An antibody Fv against an Actinomycetes DUF6457 protein

The starting design was an antibody Fv modelled against a DUF6457 domain-containing protein from Actinomycetes.

Target: MSTYPPGLDRWADELAPALGLSQADVPTEVLLDVTRDVAHAVLRPAGPITTYLIGLAVANGMSVEDAAARVHELVKAKEAG

Starting design: VH: EVQLQQSGPELVKPGASVKMSCKASGYTFTFDDMHWVKQKPGQGLEWIGYIDPKKGKTKYNEKFKGKATLTSDKSSSTAYMELSSLTSEDSAVYYCARDDPLDYWGQGTLVTVSA VL: DIVMTQSPATLSVTPGDRVSLSCRASQSIMNYLHWYRQKSHESPRLLIKYASTLESGIPSRFSGSGSGSDFTLSINSVEPEDVGVYYCQNSYTSISTFGSGTKLEIK

The predicted pose of the binder on its target:
């Protein structure tokens, strides 16, 4: 039961060590969900920008779940306005 | 192999409604938005809107708000479009297509509105 | 809405000709521009995605160029099977729009 293409996990496994990261446990489904919401509500190129900023927030101690929730809240505000 | 199989042609009277389907196979239905496109005979492509089958969210071309209603059923991997208050202007072929970009298209559903 | 303007409306060519089809957007759409060909009595088929990336299975005689608001589809040696109508499509925002199409004919 795959919720996203399995090739994304293989790509993450290749990319992480190339960036000097020892853990490749990427929250792929969460990031894809957030990217899709942002593309719908803002602009398609806003997806990569959002995932980058989420990465910075997580690196500074925020959980990915909290970061994603904050993005979804902003998306909801955009859709309502 | 990705396939989008659309329901058969419809001959309908003005003022009625019609609901057509687009059954997806060969990929996970909830991964991608499903778009709908109108093409009147001998004319170009006109974007109607999309549905996100994961969340049920929709977006419509302003021209089709109130005319088209997009729904989907995850359990059957099927997207639906209902057209209401039909007029002769609604006579067209209607396509479903998988987003990003529109890489797979259904075969089209012909709707003919005739008194 | 972003208006996509295609030119020419009709292009009549001889097999072997090199042709270029133009698509212009009413504002910058970066590279969120896709090209489709629709043969008579068929569904549209994706040819080029993101302005310049050839879709798998599409012959290498097709290419795309441009970015921002000015885009070109090129066929470097037209074949009889290339007859059809070519559409550009913007996917920059959640509202998608198609150009009016360029009909490619063989003389």
């Amino acid at each position: 039961m795959s919720t996203y293409p399995p090739g994304l996990d293989r790509w993450a496994d290749e990319l992480a060590p190339a960036l000097g990261l020892s853990q490749a446990d990427v929250p792929t489904e969460v990031l894809l969900d957030v990217t899709r919401d942002v593309a719908h509500a803002v602009l398609r190129p806003a997806g990569p920008i959002t995932t980058y900023l989420i990465g910075l927030a997580v690196a500074n101690g925020m959980s990915v779940e909290d970061a994603a929730a904050r993005v979804h809240e902003l998306v909801k505000a955009k859709e309502a306005g | 192999e990705v396939q989008l199989q659309q329901s058969g042609p419809e001959l309908v009277k003005p003022g009625a409604s019609v609901k057509m389907s687009c059954k997806a196979s060969g990929y996970t239905f909830t991964f991608d938005d499903m778009h709908w496109v109108k093409q009147k005979p001998g004319q170009g492509l006109e974007w109607i809107g999309y549905i996100d089958p994961k969340k049920g969210k929709t977006k419509y071309n302003e021209k089709f708000k109130g005319k088209a209603t997009l729904t989907s059923d995850k359990s059957s991997s099927t997207a639906y479009m209902e057209l209401s208050s039909l007029t002769s202007e609604d006579s067209a072929v209607y396509y479903c297509a998988r987003d990003d970009p529109l890489d797979y298209w259904g075969q089209g559903t012909l709707v003919t509105v005739s008194a | 809405d972003i208006v996509m303007t295609q030119s020419p409306a009709t292009l009549s060519v001889t097999p072997g000709d090199r042709v270029s089809l133009s698509c212009r957007a009413s504002q910058s759409i970066m590279n969120y521009l896709h090209w489709y060909r629709q043969k008579s009595h068929e569904s549209p088929r994706l040819l080029i995605k993101y302005a310049s990336t050839l879709e798998s299975g599409i012959p290498s005689r097709f290419s795309g160029s441009g970015s921002g608001s000015d885009f070109t589809l090129s066929i470097n040696s037209v074949e009889p099977e290339d007859v059809g109508v070519y559409y550009c499509q913007n996917s920059y925002t959640s509202i998608s729009t198609f150009g009016s199409g360029t009909k490619l004919e063989i003389k």

Residues are numbered sequentially along each chain, not by an antibody scheme. All structures and binding effects here are model predictions, and experiments might show something different.

The heavy chain lay along a helical stretch of the target. Its Asp33 and Asp52 formed salt bridges with target Arg36, its Tyr50 rested against target His40, and its Lys54, Lys55 and Lys57 paired with the target's acidic Glu29, Asp33, Asp37 and Glu79. Heavy-chain Phe31 covered the target's N-terminal loop, from Ser2 to Pro5. The light chain gathered around target His40, Leu43, Arg44 and Pro45, with heavy-chain Asp99 also reaching Arg44.

Heavy-chain D99N with light-chain Y32K/S91G gave a large predicted loss. The model could not place this variant reliably, so only the old contacts offered clues. Asp99 had paired with target Arg44, Tyr32 had lain against Arg44 and Pro45, and the backbone of Ser91 had hydrogen-bonded to Arg44. Removing a negative charge and adding a positive one beside an arginine was plausibly unfavorable.

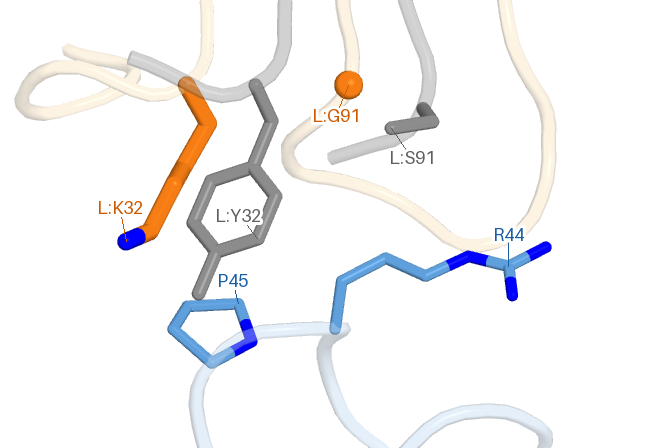
Light-chain Y32K/S91G beside target Arg44 and Pro45, with old side chains gray, new ones orange and target residues blue. Throughout, dashed lines are the polar contacts of just the one model drawn; the text goes by what most predictions agree on, which may be fewer bonds.

Light-chain Y32H/S91L/Y92F scored below the starting design, still the running best. His32 and Phe92 preserved their predecessors' contacts, and light-chain Thr93 picked up target Leu43. Leu91, however, lay against target Arg44 without the backbone hydrogen bond. A side chain can affect such a bond by shifting its loop, which may have mattered here.

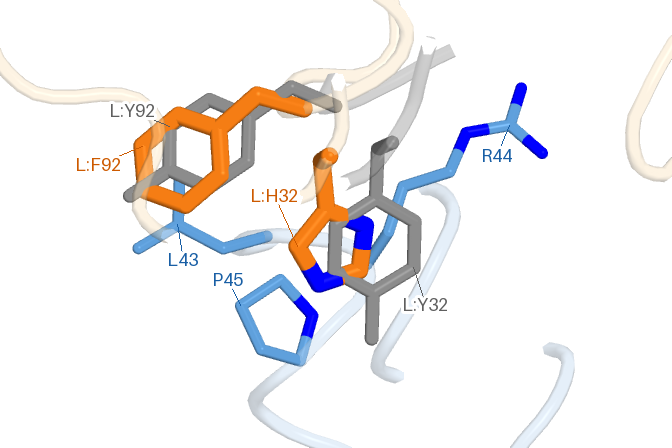
Light-chain Y32H/Y92F with target Leu43, Arg44 and Pro45.

Heavy-chain D52N with light-chain S91I was predicted to be very harmful, and its binding position was uncertain. Asp52 had bridged to target Arg36 and touched His40. Asparagine keeps that shape without the charge, while isoleucine put a branched side chain where Ser91 had bonded to target Arg44. Either could have been responsible.

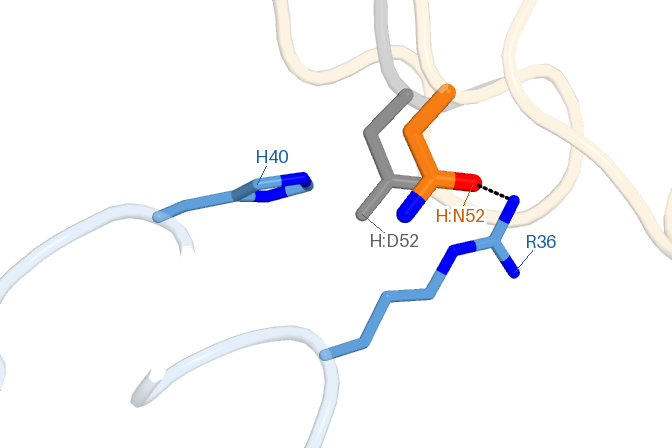
Heavy-chain D52N with target Arg36 and His40.

Heavy-chain D32L/Y50W/D52W produced a predicted gain and became the running best. Trp50 stayed against target His40, while Trp52 traded a salt bridge for packing across target Arg36, Asp37 and His40. Leu32 only grazed Arg36, and the backbone hydrogen bonds from heavy-chain positions 30 and 32 to that arginine disappeared, as did the bridge from heavy-chain Lys55 to target Asp33. Heavy-chain Asp99, though, now paired with Arg36. Broad rings can stack well on arginine and histidine, so the tryptophans may have covered this helix better while other aspartates met its charge. No mutation was tested alone.

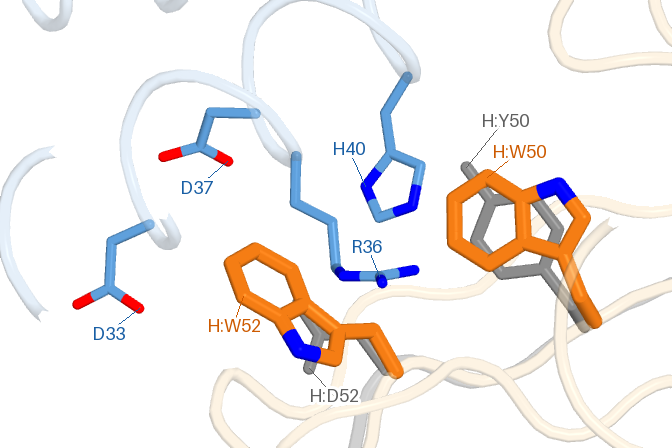
Heavy-chain Y50W/D52W with target Asp33, Arg36, Asp37 and His40.

Heavy-chain L32F with light-chain S91H/T93P scored far below the new running best. No dependable complex emerged. Leu32 and Thr93 had made only glancing contacts with the target, but proline restricts the backbone and histidine is much larger than serine. Together they may have distorted the light-chain loop holding target Arg44.

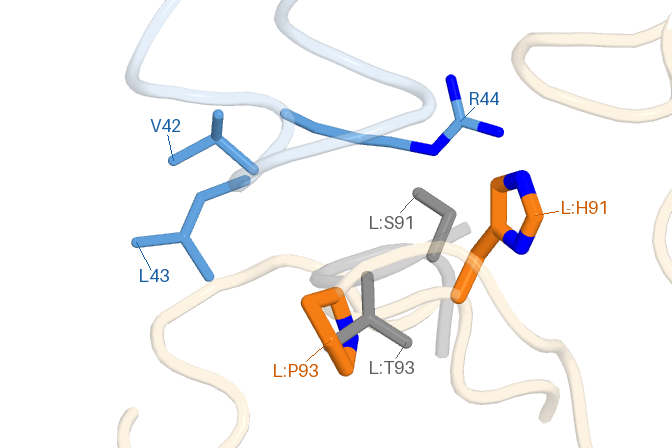
Light-chain S91H/T93P with target Val42, Leu43 and Arg44.

Heavy-chain D100S with light-chain S91K brought a large predicted loss, with no trustworthy placement. In the running best, Asp100 lay against target Arg44 and formed a salt bridge with it. The variant removed that acid and put a lysine near the same arginine, probably making the site electrostatically unwelcoming.

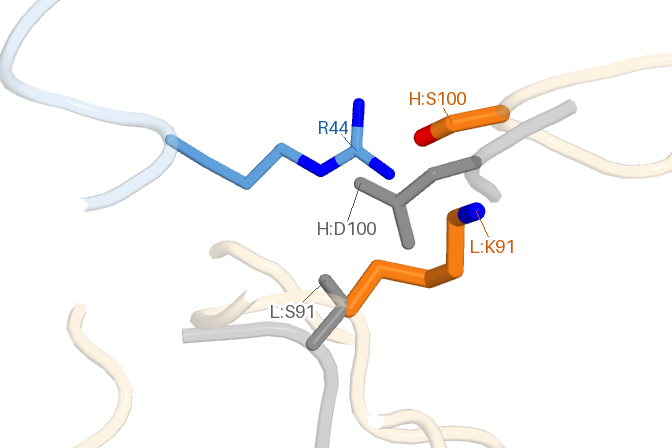
Heavy-chain D100S and light-chain S91K with target Arg44.

Heavy-chain T28I was predicted to be helpful and was carried forward. Threonine had only brushed target Thr3, whereas isoleucine lay against Thr3, Tyr4 and Pro5. As a lone mutation it could take the credit. The likely reason was that a larger, nonpolar side chain suited the tyrosine and proline rings of this loop.

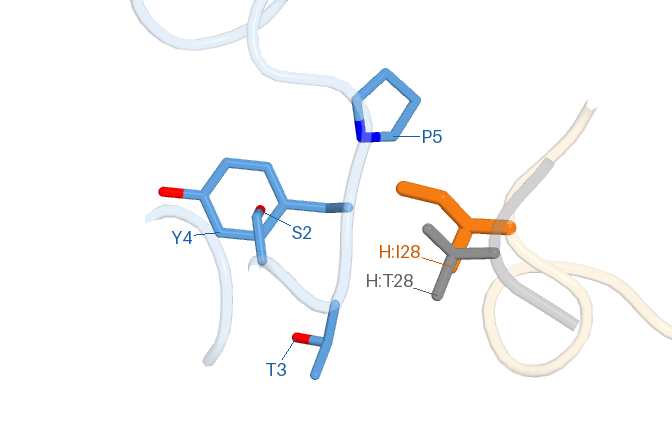
Heavy-chain T28I with target Ser2, Thr3, Tyr4 and Pro5.

Heavy-chain F31D/L32Y with light-chain S94N fell far below the running best. Asp31 kept the backbone hydrogen bond to target Arg36 but lost the phenylalanine's packing against target Tyr4, Pro5 and Leu32. Heavy-chain Ile28 also let go of Tyr4 and Pro5, and heavy-chain Lys54 lost target Glu29. Since Tyr32 and Asn94 behaved much like their predecessors, the main suspect was the replacement of a ring by a charge on a hydrophobic patch.

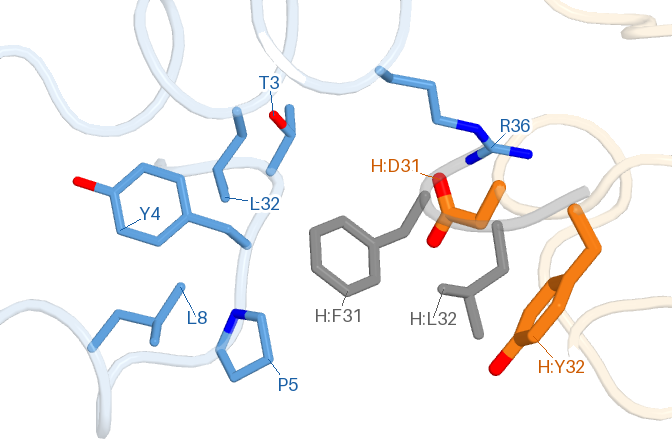
Heavy-chain F31D/L32Y with target Thr3, Tyr4, Pro5, Leu8, Leu32 and Arg36.

Light-chain S94W gave a predicted loss. Serine had both touched target His40 and hydrogen-bonded to its backbone, while tryptophan kept only the touch. Extra bulk apparently could not make up for a well-placed polar bond.

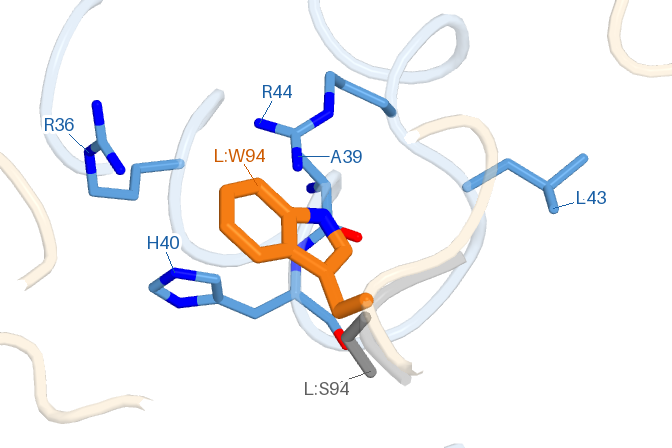
Light-chain S94W with target Arg36, Ala39, His40, Leu43 and Arg44.

Light-chain Y92L/I95V scored about level with the running best and was not kept. Leu92 retained the packing against target Leu43 and Pro45 and the backbone-to-backbone hydrogen bond with Arg44. Position 95 had no consistent contact with the target as either residue.

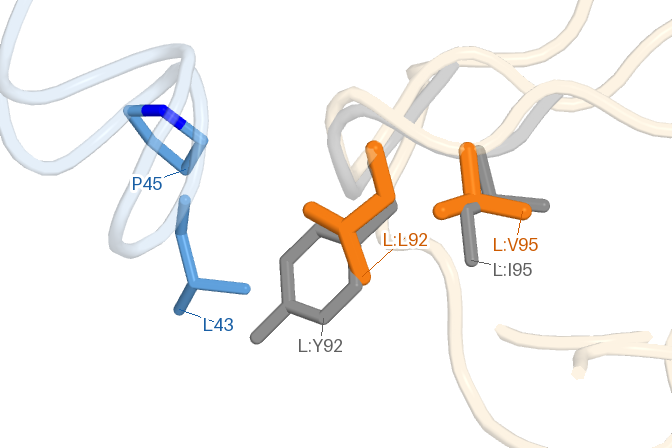
Light-chain Y92L/I95V with target Leu43 and Pro45.

Light-chain Y92L alone was predicted to be harmless, but left the running best unchanged. The same contacts survived, suggesting that target Leu43 and Pro45 needed some nonpolar cover from this position but not the tyrosine's ring or hydroxyl.

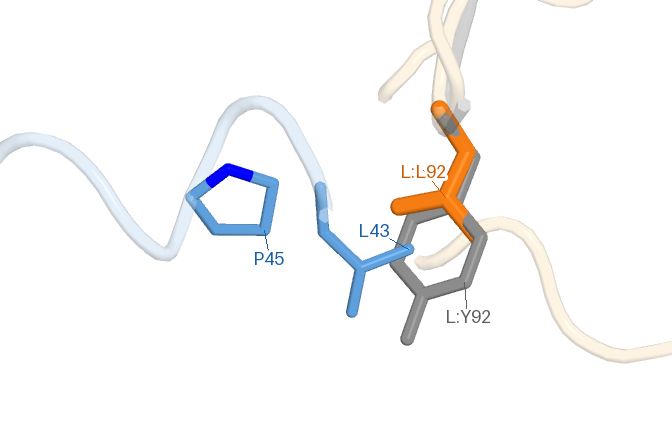
Light-chain Y92L with target Leu43 and Pro45.

Heavy-chain I28G/D33E with light-chain S94D led to a large predicted loss, and the model did not settle on a binding position. Glycine removed the side chain covering the target's N-terminal loop. Glutamate lengthened an acid that had reached both target Arg36 and His40, and Asp94 brought a charge next to the His40 backbone. With all these sites disturbed, the blame could not be divided.

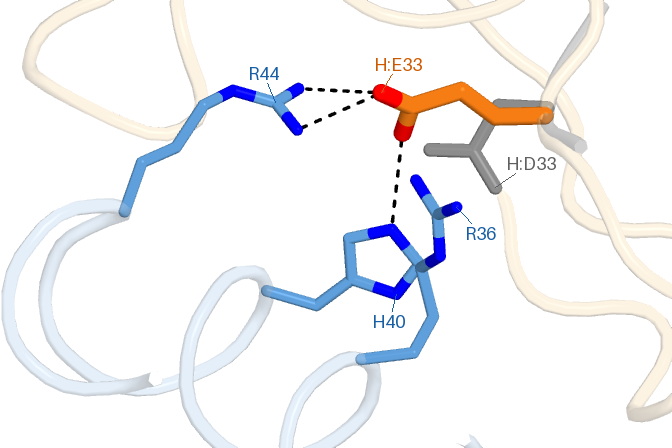
Heavy-chain D33E with target Arg36, His40 and Arg44.

Heavy-chain F31I with light-chain Y92H was predicted to be harmful. Ile31 still touched target Pro5 and bonded to Arg36 through its backbone, but no longer reached target Tyr4 or Leu32. His92 kept the tyrosine's contacts. This hinted that position 31 needed the reach of a ring as well as hydrophobicity, although the more polar histidine may have contributed.

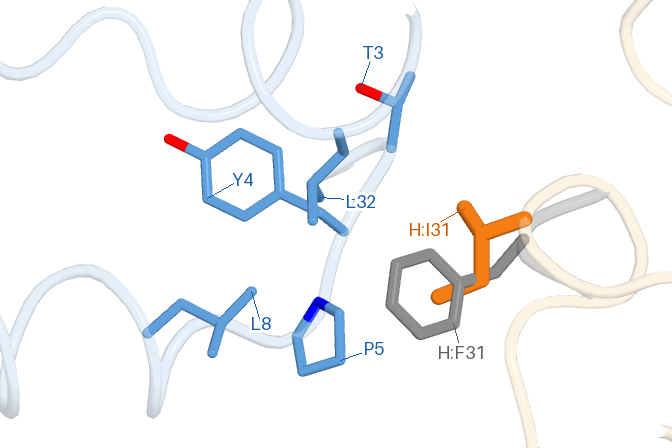
Heavy-chain F31I with target Thr3, Tyr4, Pro5, Leu8 and Leu32.

Heavy-chain T30S with light-chain Y92L scored above the running best and replaced it. Leu92 again preserved its contacts, while Ser30 gave up the threonine's faint touch on target Thr3. Elsewhere, heavy-chain Lys59 gained a hydrogen bond to the backbone of target His40. Because Y92L alone had been neutral, the gain pointed to T30S or to the combination. A small repositioning was possible, but the mutated residues' own contacts did not explain the result.

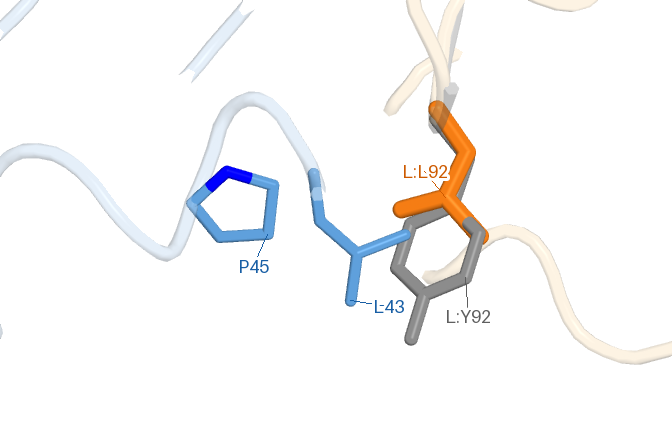
Light-chain Y92L beside target Leu43 and Pro45.

Heavy-chain I28L/F31D/L32I was predicted to be very harmful. Leu28 reached only target Thr3, Asp31 merely skimmed Thr3 and Arg36, and Ile32 made no lasting contact. Some salt bridges formed elsewhere, but heavy-chain Asp33 lost target Arg36, heavy-chain Lys54 lost Glu29, and heavy-chain Lys59 lost the His40 backbone. As in the earlier F31D variant, uncovering the hydrophobic patch seemed to unsettle polar contacts farther away.

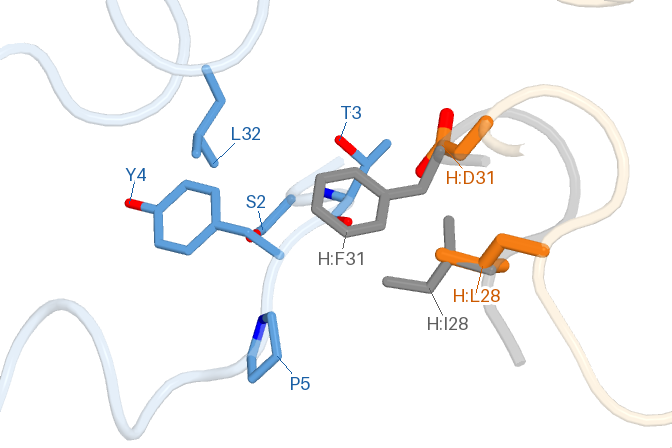
Heavy-chain I28L/F31D with target Ser2, Thr3, Tyr4, Pro5 and Leu32.

Heavy-chain K59Y scored below the running best. The lysine's hydrogen bond to the backbone of target His40 vanished, and tyrosine found no stable contact in return. A long, flexible donor probably reached that backbone more easily than a rigid ring could.

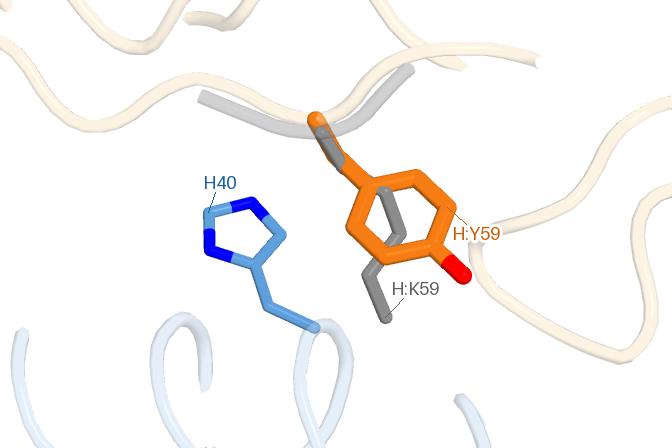
Heavy-chain K59Y with target His40.

Heavy-chain W50Y with light-chain Y32T gave a predicted loss. Tyr50 still met target His40, but Thr32 touched only target Pro45, losing the tyrosine's contact with Arg44. Light-chain Thr93 gained a backbone hydrogen bond to Arg44, while heavy-chain Lys59 lost its bond to His40. Reduced aromatic cover at either site could have accounted for the decline.

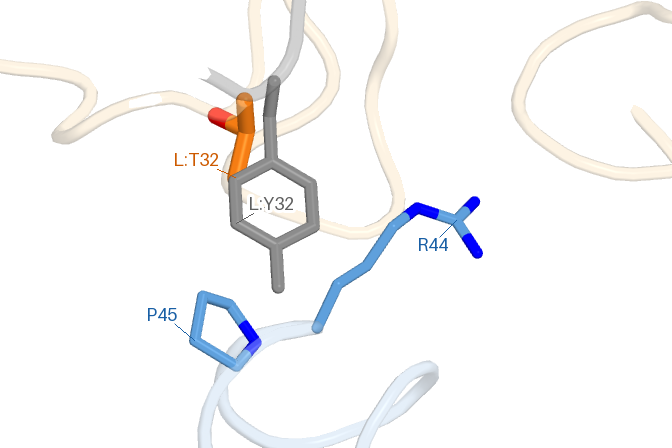
Light-chain Y32T with target Arg44 and Pro45.

The best design overall carried heavy-chain T28I/T30S/D32L/Y50W/D52W and light-chain Y92L. It scored far above the starting design, with a confidently predicted interface.

Final design: VH: EVQLQQSGPELVKPGASVKMSCKASGYIFSFLDMHWVKQKPGQGLEWIGWIWPKKGKTKYNEKFKGKATLTSDKSSSTAYMELSSLTSEDSAVYYCARDDPLDYWGQGTLVTVSA VL: DIVMTQSPATLSVTPGDRVSLSCRASQSIMNYLHWYRQKSHESPRLLIKYASTLESGIPSRFSGSGSGSDFTLSINSVEPEDVGVYYCQNSLTSISTFGSGTKLEIK

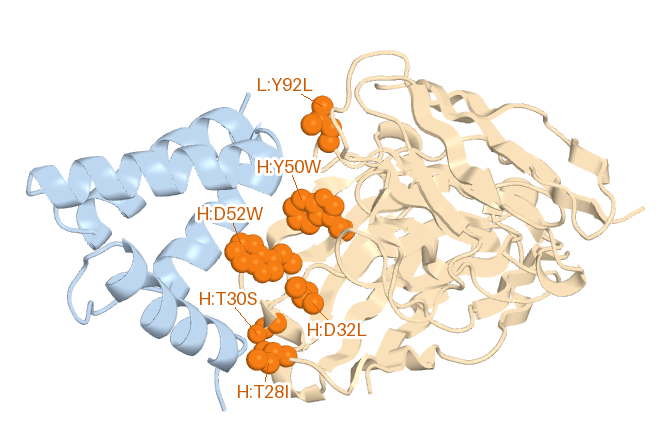
The whole final complex, with the target pale blue, the binder pale orange and side chains that differ from the start as orange spheres.

The predictions favored hydrophobic cover for the target's N-terminal patch, with heavy-chain Ile28 on Thr3, Tyr4 and Pro5, and heavy-chain Phe31 on Tyr4, Pro5 and target Leu32. Along the helix, they favored large rings at heavy-chain positions 50 and 52 against target His40 and its neighbors, though the tryptophans arrived together with another mutation. Light-chain Ser94 and heavy-chain Lys59 supplied hydrogen bonds to the His40 backbone, and an aromatic replacement at either position was a predicted loss.

The favored design also matched the target's charges. Heavy-chain Asp33 and Asp99 met Arg36, heavy-chain Asp100 met Arg44, and heavy-chain Lys54, Lys55 and Lys57 faced the acidic patch, although those lysines were never mutated. Around target Leu43, Arg44 and Pro45, the predictions favored light-chain Tyr32 and Ser91, with either leucine or tyrosine at light-chain position 92.

The changes to avoid, on these predictions, were shrinking or charging heavy-chain Phe31, trading acids for added positive charge near target Arg44, and replacing light-chain Ser91. Every variant with one of these changes scored lower, but each also carried other mutations, so these warnings were less certain than the lessons from single mutations.